# Minibinder mutations against a CoA-binding domain-containing protein

The target is a CoA-binding domain-containing protein, or possibly one domain of it.

Target sequence: MNFKLFLDKKNVIAVVGASDNREKYGNIIYRDLRSSNYKVFPVNPKVEIVEGDKCYYTLSEIPIKVSVVNTVVPPFVTEQIVKECKELGIDKVWMQPGSESEKAIAFCKENGIDVIYENCIMTQRRLLEAEQETKTC

Starting minibinder: MKLSPEEKEVQKDIDVLEDEFNKNGSYQFDIPGVSDEEEKEYWAEYVRMFQKVYKKQKDKPLFQKFLAKRSRRLPKEEVEILLSN

Backbone model:
Amino acid sequence: MNFKLFLDKKNVIAVVGASDNREKYGNIIYRDLRSSNYKVFPVNPKVEIVEGDKCYYTLSEIPIKVSVVNTVVPPFVTEQIVKECKELGIDKVWMQPGSESEKAIAFCKENGIDVIYENCIMTQRRLLEAEQETKTC
Amino acid sequence: MKLSPEEKEVQKDIDVLEDEFNKNGSYQFDIPGVSDEEEKEYWAEYVRMFQKVYKKQKDKPLFQKFLAKRSRRLPKEEVEILLSN
């Protein structure tokens, strides 16, 4: 899996399942990515605002091109989201642990969408930054 | 896949757990169109179903393989709850 490709600061990230409930992963991940200087958009049909930012109903409503979709939703929802990614030309999907399904992963692979699964985006971001700090020597 | 009759019963129980998980996911996920109170109820039902299956199937090799995969996909705290007596 190519974590560096997905965690490049040039990516525009959509967090699908971002929540206004600060105890849920969708909120925690959204806040983590924002505080780490990523360009990130929250997507959740249930909420209008996440951490003071406009929350988008769908991926297609985001006014700029999204390059990475991070799914923090049940597997059946992820199966629908990857179809939207194909339609929108989004070529990178990061499924949080428990958000993936074999159908969704297979769909990504069959349609040329780079996919990460079974890995937490927050954990891998922290590991990558720690690795980069040691390289500055 | 060549499952024995016993293994087919284990797989049926696994399939029930997987179908429910696919709808709800981790307790830490937002479920579109579902209130926070309904999410709590769905999680409680999933826990009851999982614990019932676990008591029945915990020593079966096929279930242990499934359990190892599931443990990597959930927070440790949730796994501990699912495996409680």
């Amino acid at each position: 899996m190519n974590f560096k490709l997905f965690l490049d600061k040039k990516n525009v990230i959509a967090v699908v399942g971002a929540s206004d409930n600060r105890e849920k992963y969708g909120n925690i991940i959204y806040r983590d990515l924002r505080s780490s200087n990523y360009k990130v958009f929250p997507v959740n049909p249930k909420v209008e605002i996440v951490e003071g930012d406009k929350c988008y109903y769908t991926l297609s409503e985001i006014p700029i091109k999204v390059s990475v979709v991070n799914t923090v939703v049940p597997p059946f929802v992820t199966e629908q989201i990857v179809k939207e990614c194909k339609e929108l030309g989004i070529d990178k999907v990061w499924m949080q642990p428990g958000s993936e399904s074999e159908k969704a992963i297979a769909f990504c692979k069959e349609n040329g969408i780079d996919v990460i699964y079974e890995n937490c985006i927050m954990t891998q971001r922290r590991l990558l930054e720690a690795e980069q700090e040691t390289k500055t020597c | 896949m060549k499952l024995s009759p016993e293994e087919k019963e284990v797989q049926k129980d696994i399939d029930v757990l997987e179908d429910e998980f696919n709808k709800n996911g981790s307790y830490q996920f937002d479920i579109p169109g579902v209130s926070d109170e309904e999410e709590k109820e769905y999680w409680a039902e999933y826990v009851r179903m999982f614990q019932k299956v676990y008591k029945k199937q915990k020593d079966k090799p096929l279930f242990q393989k499934f359990l190892a995969k599931r443990s990597r996909r959930l927070p440790k705290e949730e796994v501990e709850i699912l495996l409680s007596n």

All structures and binding outcomes here are computed predictions, and none has been measured.

1. Mutating phenylalanine 21 to leucine in the starting design, which is the initial template, is predicted to reduce affinity. Phe21, in the binder's first helix, rests against the target's Pro75 and Gly98, whereas the mutant cannot be placed reliably. A flat ring probably covers this proline and glycine surface better than a shorter, branched side chain.

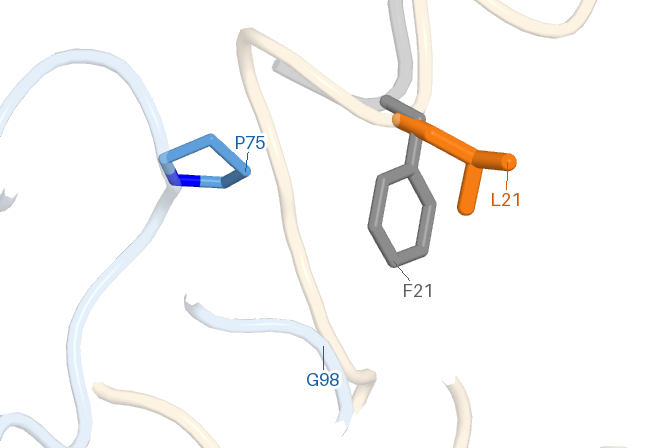
Phenylalanine 21 to leucine beside target Pro75 and Gly98, with the old side chain gray, the new one orange and target residues blue. The close-ups each come from a single predicted structure, whose polar contacts are dashed; the text goes by what most predictions agree on, which may be fewer bonds.

2. Our calculations indicate that glutamate 39 to leucine strongly disfavors complex formation. From the second helix, Glu39 forms salt bridges with the target's Lys24 and Lys46. Leucine offers these lysines no countercharge, which may explain why no dependable binding mode emerges.

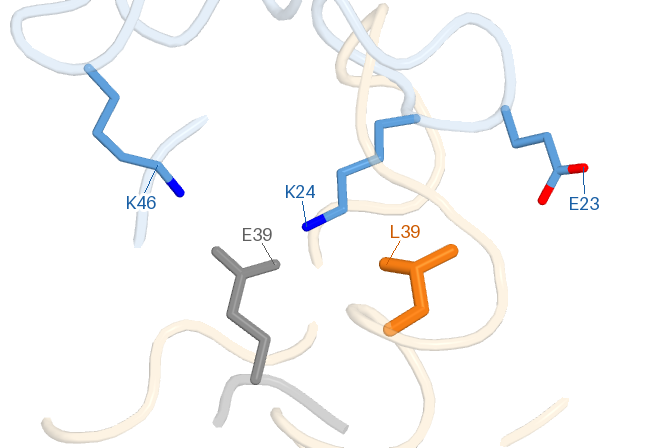
Glutamate 39 to leucine, overlaid on the template's pose, with target Glu23, Lys24 and Lys46.

3. The isoleucine 31 to glutamate mutant is modelled as a severely compromised binder. Ile31, in the loop between the first two helices, lies against target Pro74 and hydrogen-bonds through its backbone to target Lys46. The mutant's placement is uncertain, plausibly because a carboxylate is costly to shield from water against a nonpolar ring.

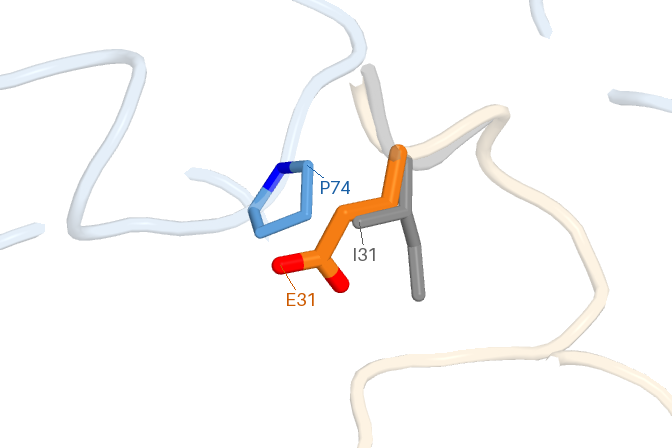
Isoleucine 31 to glutamate beside target Pro74.

4. Glycine 25 to methionine is predicted to reduce affinity sharply. This loop glycine only grazes the target's Pro74 and Pro75, and the mutant has no trustworthy docked structure. The loop may need glycine's backbone freedom, or may lack room for a side chain here.

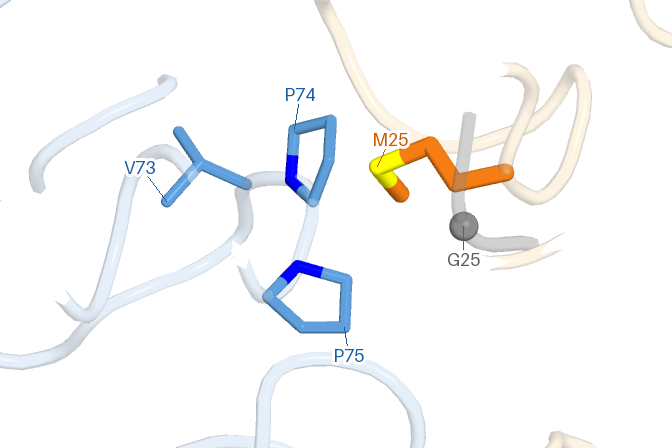
Glycine 25 to methionine near target Val73, Pro74 and Pro75.

5. The calculations indicate that glycine 33 to alanine heavily disfavors the complex. Gly33, in the same loop, makes only marginal contact with target Lys46, yet adding a methyl group leaves the binding mode unresolved. Contacts do not explain this, though the loop may require a turn that suits glycine.

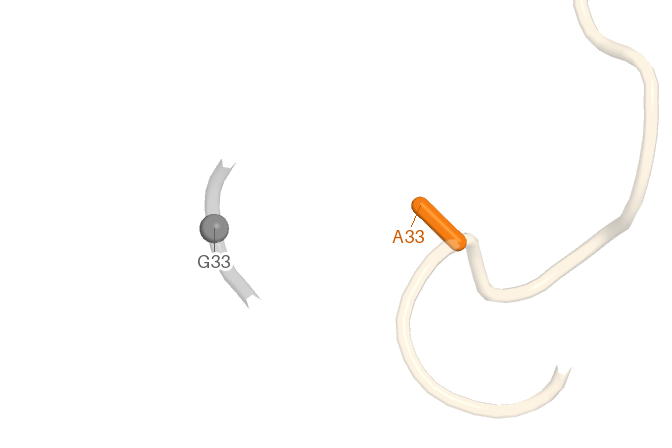
Glycine 33 to alanine, overlaid on the template's pose, with no target residue close enough to draw.

6. The phenylalanine 21 to tyrosine mutant behaves in the model as an improved binder and becomes the template. The ring stays against target Pro75 and Gly98 and gains a hydrogen bond to the Gly98 backbone, the likely source of the benefit. Elsewhere, binder Phe29 meets target Tyr25 and binder Arg72 forms a salt bridge with target Glu118, while binder Arg73 loses its salt bridge with target Glu100.

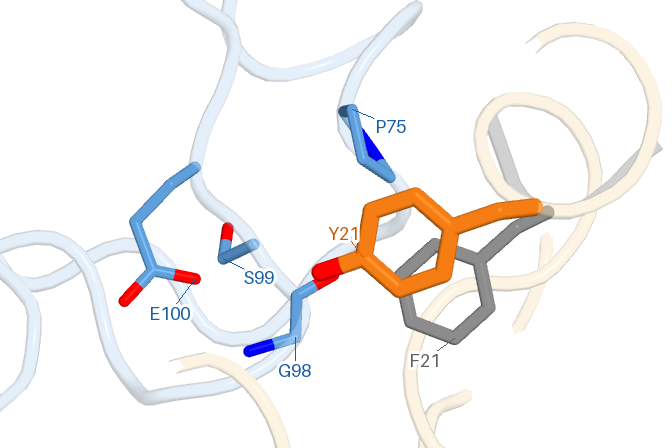
Phenylalanine 21 to tyrosine with target Pro75, Gly98, Ser99 and Glu100.

7. Compared with the new template, proline 75 to serine is predicted to weaken affinity greatly. The binder's Pro75, in a loop after the third helix, sits against the target's Tyr25, and the serine mutant finds no convincing placement. Proline probably supplies both a nonpolar face for the aromatic ring and a rigid backbone, and serine provides neither.

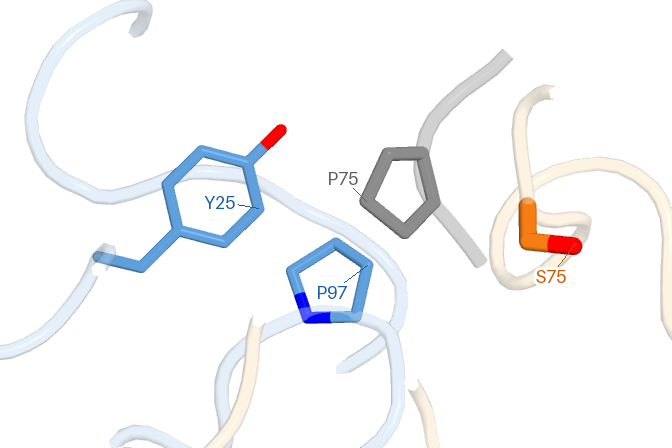
Proline 75 to serine, overlaid on the template's pose, with target Tyr25 and Pro97.

8. Our calculations indicate that tyrosine 21 to lysine disfavors complex formation. Lysine merely brushes target Pro75 and Gly98, and the hydrogen bond to Gly98 disappears, although binder Gln28 gains contact with target Lys24. Together with the leucine result, this suggests that position 21 needs an aromatic ring.

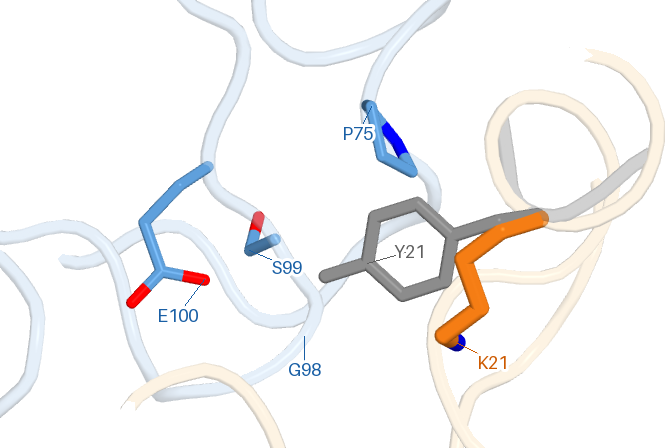
Tyrosine 21 to lysine with target Pro75, Gly98, Ser99 and Glu100.

9. The glutamate 39 to tryptophan mutant is computed to be a much poorer binder. Tryptophan cannot replace the salt bridges to target Lys24 and Lys46, and the complex is again ill defined. Since aliphatic and aromatic replacements fare alike, the missing negative charge is the likeliest cause.

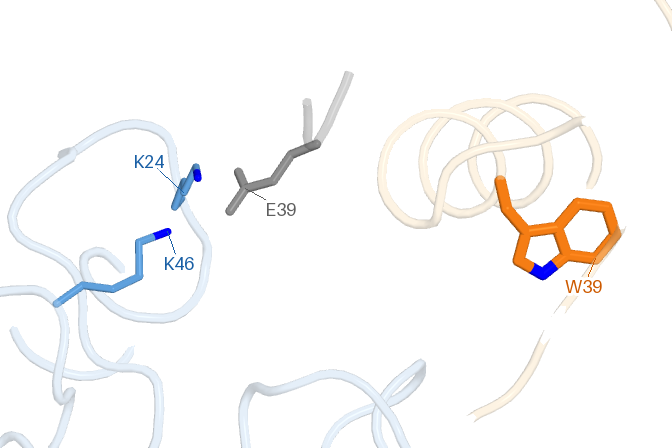
Glutamate 39 to tryptophan, overlaid on the template's pose, with target Lys24 and Lys46.

10. Isoleucine 31 to tryptophan is predicted to lower affinity substantially. The indole reaches target Val16, Gly17, Asn44, Pro45, Val73 and Val77, but the Pro74 contact and the backbone hydrogen bond to Lys46 are gone. Binder Tyr27 and Asp30 gain contacts with target Lys24, and Asp30 also comes close to the like-charged target Asp20. The bulky ring appears to displace the loop, so touching more of the target does not help.

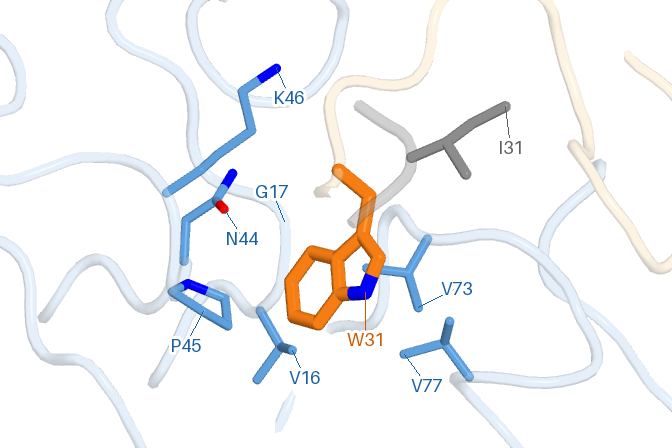
Isoleucine 31 to tryptophan with target Val16, Gly17, Asn44, Pro45, Lys46, Val73 and Val77.

11. By our calculations, aspartate 30 to lysine strongly disfavors the complex. Asp30, in the binder's first loop, hydrogen-bonds to target Ser19 and Asn44 and forms salt bridges with Lys24 and Lys46. The mutant cannot be docked with any certainty, presumably because reversing the charge turns attraction to those lysines into repulsion.

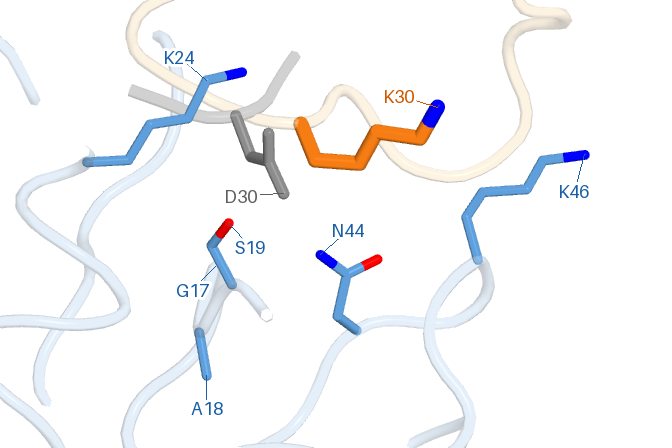
Aspartate 30 to lysine with target Gly17, Ala18, Ser19, Lys24, Asn44 and Lys46.

12. The valine 34 to isoleucine mutant is modelled as a far weaker binder. Val34 engages target Lys46 through a backbone hydrogen bond, which isoleucine could equally make, yet no reliable complex results. The contacts leave this unexplained, though the extra carbon may crowd the loop.

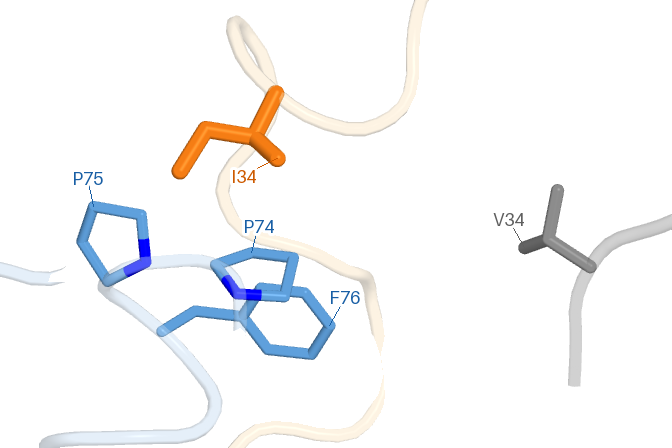
Valine 34 to isoleucine, overlaid on the template's pose, with target Pro74, Pro75 and Phe76.

13. Glutamine 28 to leucine is predicted to preserve affinity, and the template is unchanged. Both residues lie against target Tyr25 and share a backbone-to-backbone hydrogen bond with it. Leucine gives up a further hydrogen bond to that tyrosine, while binder Asp36 gains one to target Asn21. This loop position seems to depend more on its backbone and packing than on its amide.

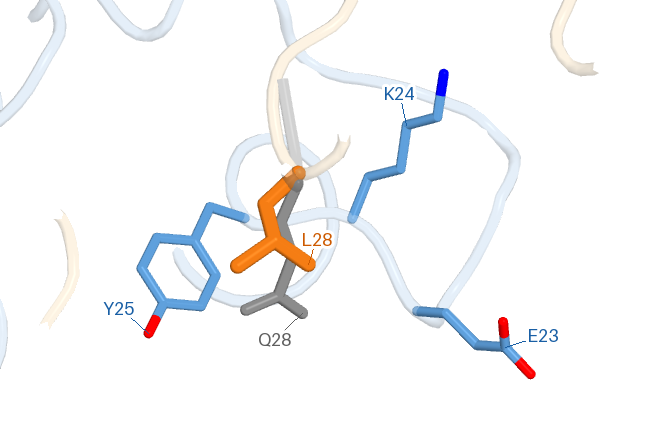
Glutamine 28 to leucine with target Glu23, Lys24 and Tyr25.

14. The calculations indicate that aspartate 30 to phenylalanine disfavors complex formation. The ring leans on target Asn44 and Lys46 but forfeits the aspartate's hydrogen bonds and salt bridges. Binder Gln28 also trades its backbone-to-backbone bond with target Tyr25 for another hydrogen bond to that backbone. The penalty is smaller than with lysine, consistent with charge removal costing less than charge reversal.

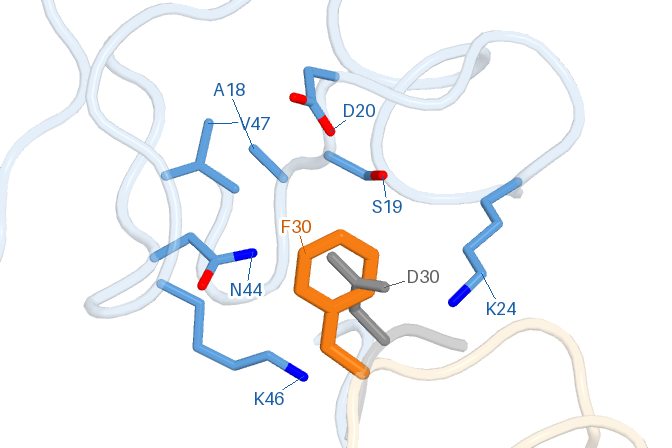
Aspartate 30 to phenylalanine with target Ala18, Ser19, Asp20, Lys24, Asn44, Lys46 and Val47.

15. The phenylalanine 29 to tyrosine mutant behaves in the model as a compromised binder. Phe29 reaches from the first loop to target Tyr25, Val72, Val73, Pro74, Gly98 and Ser99. Tyrosine keeps most of this and hydrogen-bonds to the target's Pro97 backbone, but loses Pro74. Unlike at position 21, the hydroxyl seems to shift the ring or cost more to bury than its bond repays.

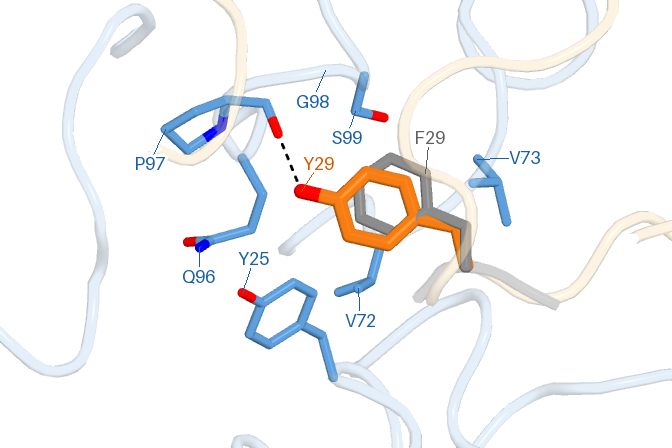
Phenylalanine 29 to tyrosine with target Tyr25, Val72, Val73, Gln96, Pro97, Gly98 and Ser99.

16. Arginine 73 to leucine is predicted to enhance affinity, and this mutant becomes the template. Arg73, in the third helix, forms salt bridges with target Glu102 and Glu118, contacts Glu100 and Glu118, and bonds backbone to backbone with Gly98. Leucine instead nestles against target Pro97 and Glu118. Binder Asn22 and Lys23 gain contact with target Phe76, and binder Pro32 with target Pro45, while binder Arg72 packs less against Glu118. Compact nonpolar contact may be worth more here than salt bridges that compete with water.

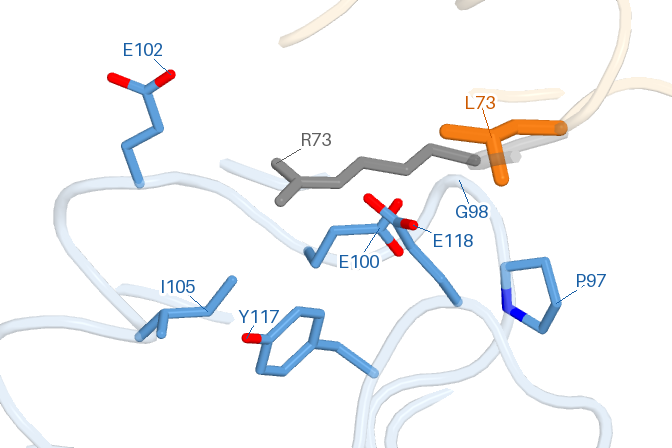
Arginine 73 to leucine with target Pro97, Gly98, Glu100, Glu102, Ile105, Tyr117 and Glu118.

17. Our calculations indicate that tyrosine 27 to alanine favors complex formation, and it joins Tyr21 and Leu73 in the template. Either residue only skims target Lys24, so contacts do not account for the gain. Removing the ring might let the loop settle more easily.

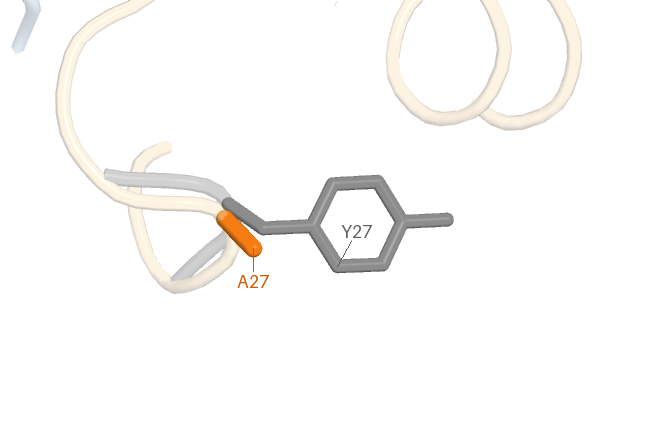
Tyrosine 27 to alanine, with no target residue close enough to draw.

18. The leucine 67 to phenylalanine mutant is modelled as roughly equivalent to the template and is not carried forward. Neither side chain at this third-helix position touches the target consistently, which fits a neutral result. Binder Gln28 gains a hydrogen bond to the target's Tyr25 backbone, and binder Asp30 loses contact with target Ser19.

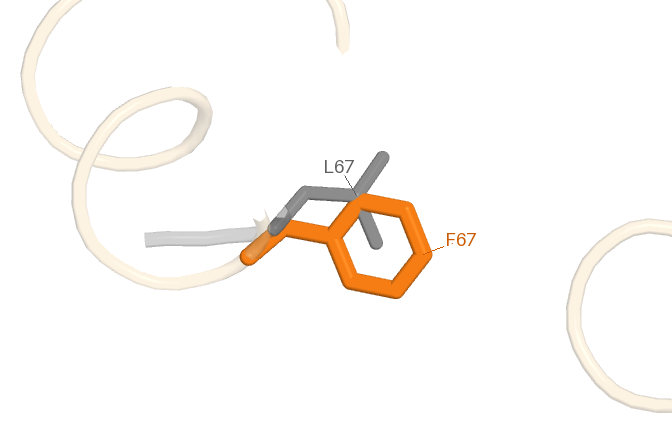
Leucine 67 to phenylalanine, with no target residue close enough to draw.

19. Glutamine 57 to histidine is predicted to reduce affinity. This second-helix position has no persistent target contact before or after the mutation, so the interface offers no explanation. An effect on the binder's own fold is possible.

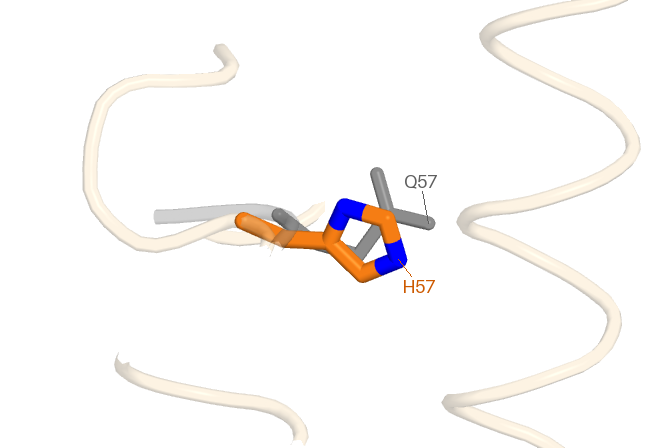
Glutamine 57 to histidine, with no target residue close enough to draw.

The best design is mutant 17, combining phenylalanine 21 to tyrosine, arginine 73 to leucine and tyrosine 27 to alanine. It is predicted to bind far better than the starting design, with a confidently modelled interface.

Final minibinder: MKLSPEEKEVQKDIDVLEDEYNKNGSAQFDIPGVSDEEEKEYWAEYVRMFQKVYKKQKDKPLFQKFLAKRSRLLPKEEVEILLSN

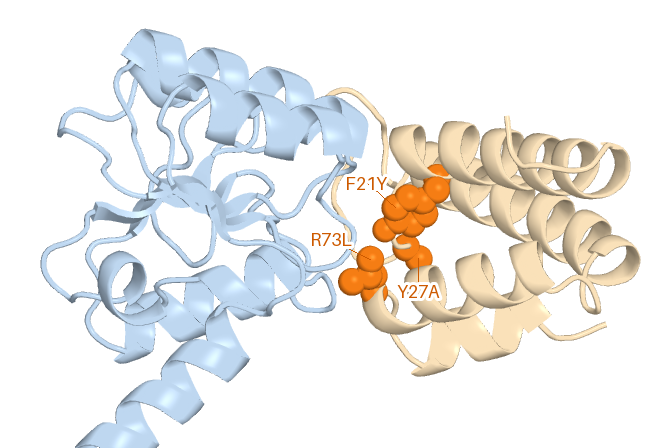
The whole final complex, with the target pale blue, the binder pale orange and side chains that differ from the start as orange spheres.

Against this target, the predictions favor acidic binder residues facing its Lys24 and Lys46. Asp30 and Glu39 pair with both, and Asp36 joins them at Lys24 in the final model. They also favor well-fitted rings and nonpolar side chains: tyrosine at 21 for target Pro75 and the Gly98 backbone, phenylalanine at 29 for the patch around target Val72, Val73 and Pro74, isoleucine at 31 for target Pro74, leucine at 73 for target Pro97, and proline at 75 for target Tyr25.

Backbone hydrogen bonds run from binder Asn22 to target Phe76, from Gln28 to target Tyr25, and from Ile31 and Val34 to target Lys46, so the shape of the first loop probably matters as much as its side chains. The predictions favor keeping Gly25, Gly33 and Val34 in that loop, prefer alanine to tyrosine at 27, and tolerate leucine at 28. They argue against removing the negative charge at 30 or 39, losing the ring at 21, adding a hydroxyl at 29, or placing charge or bulk at 31.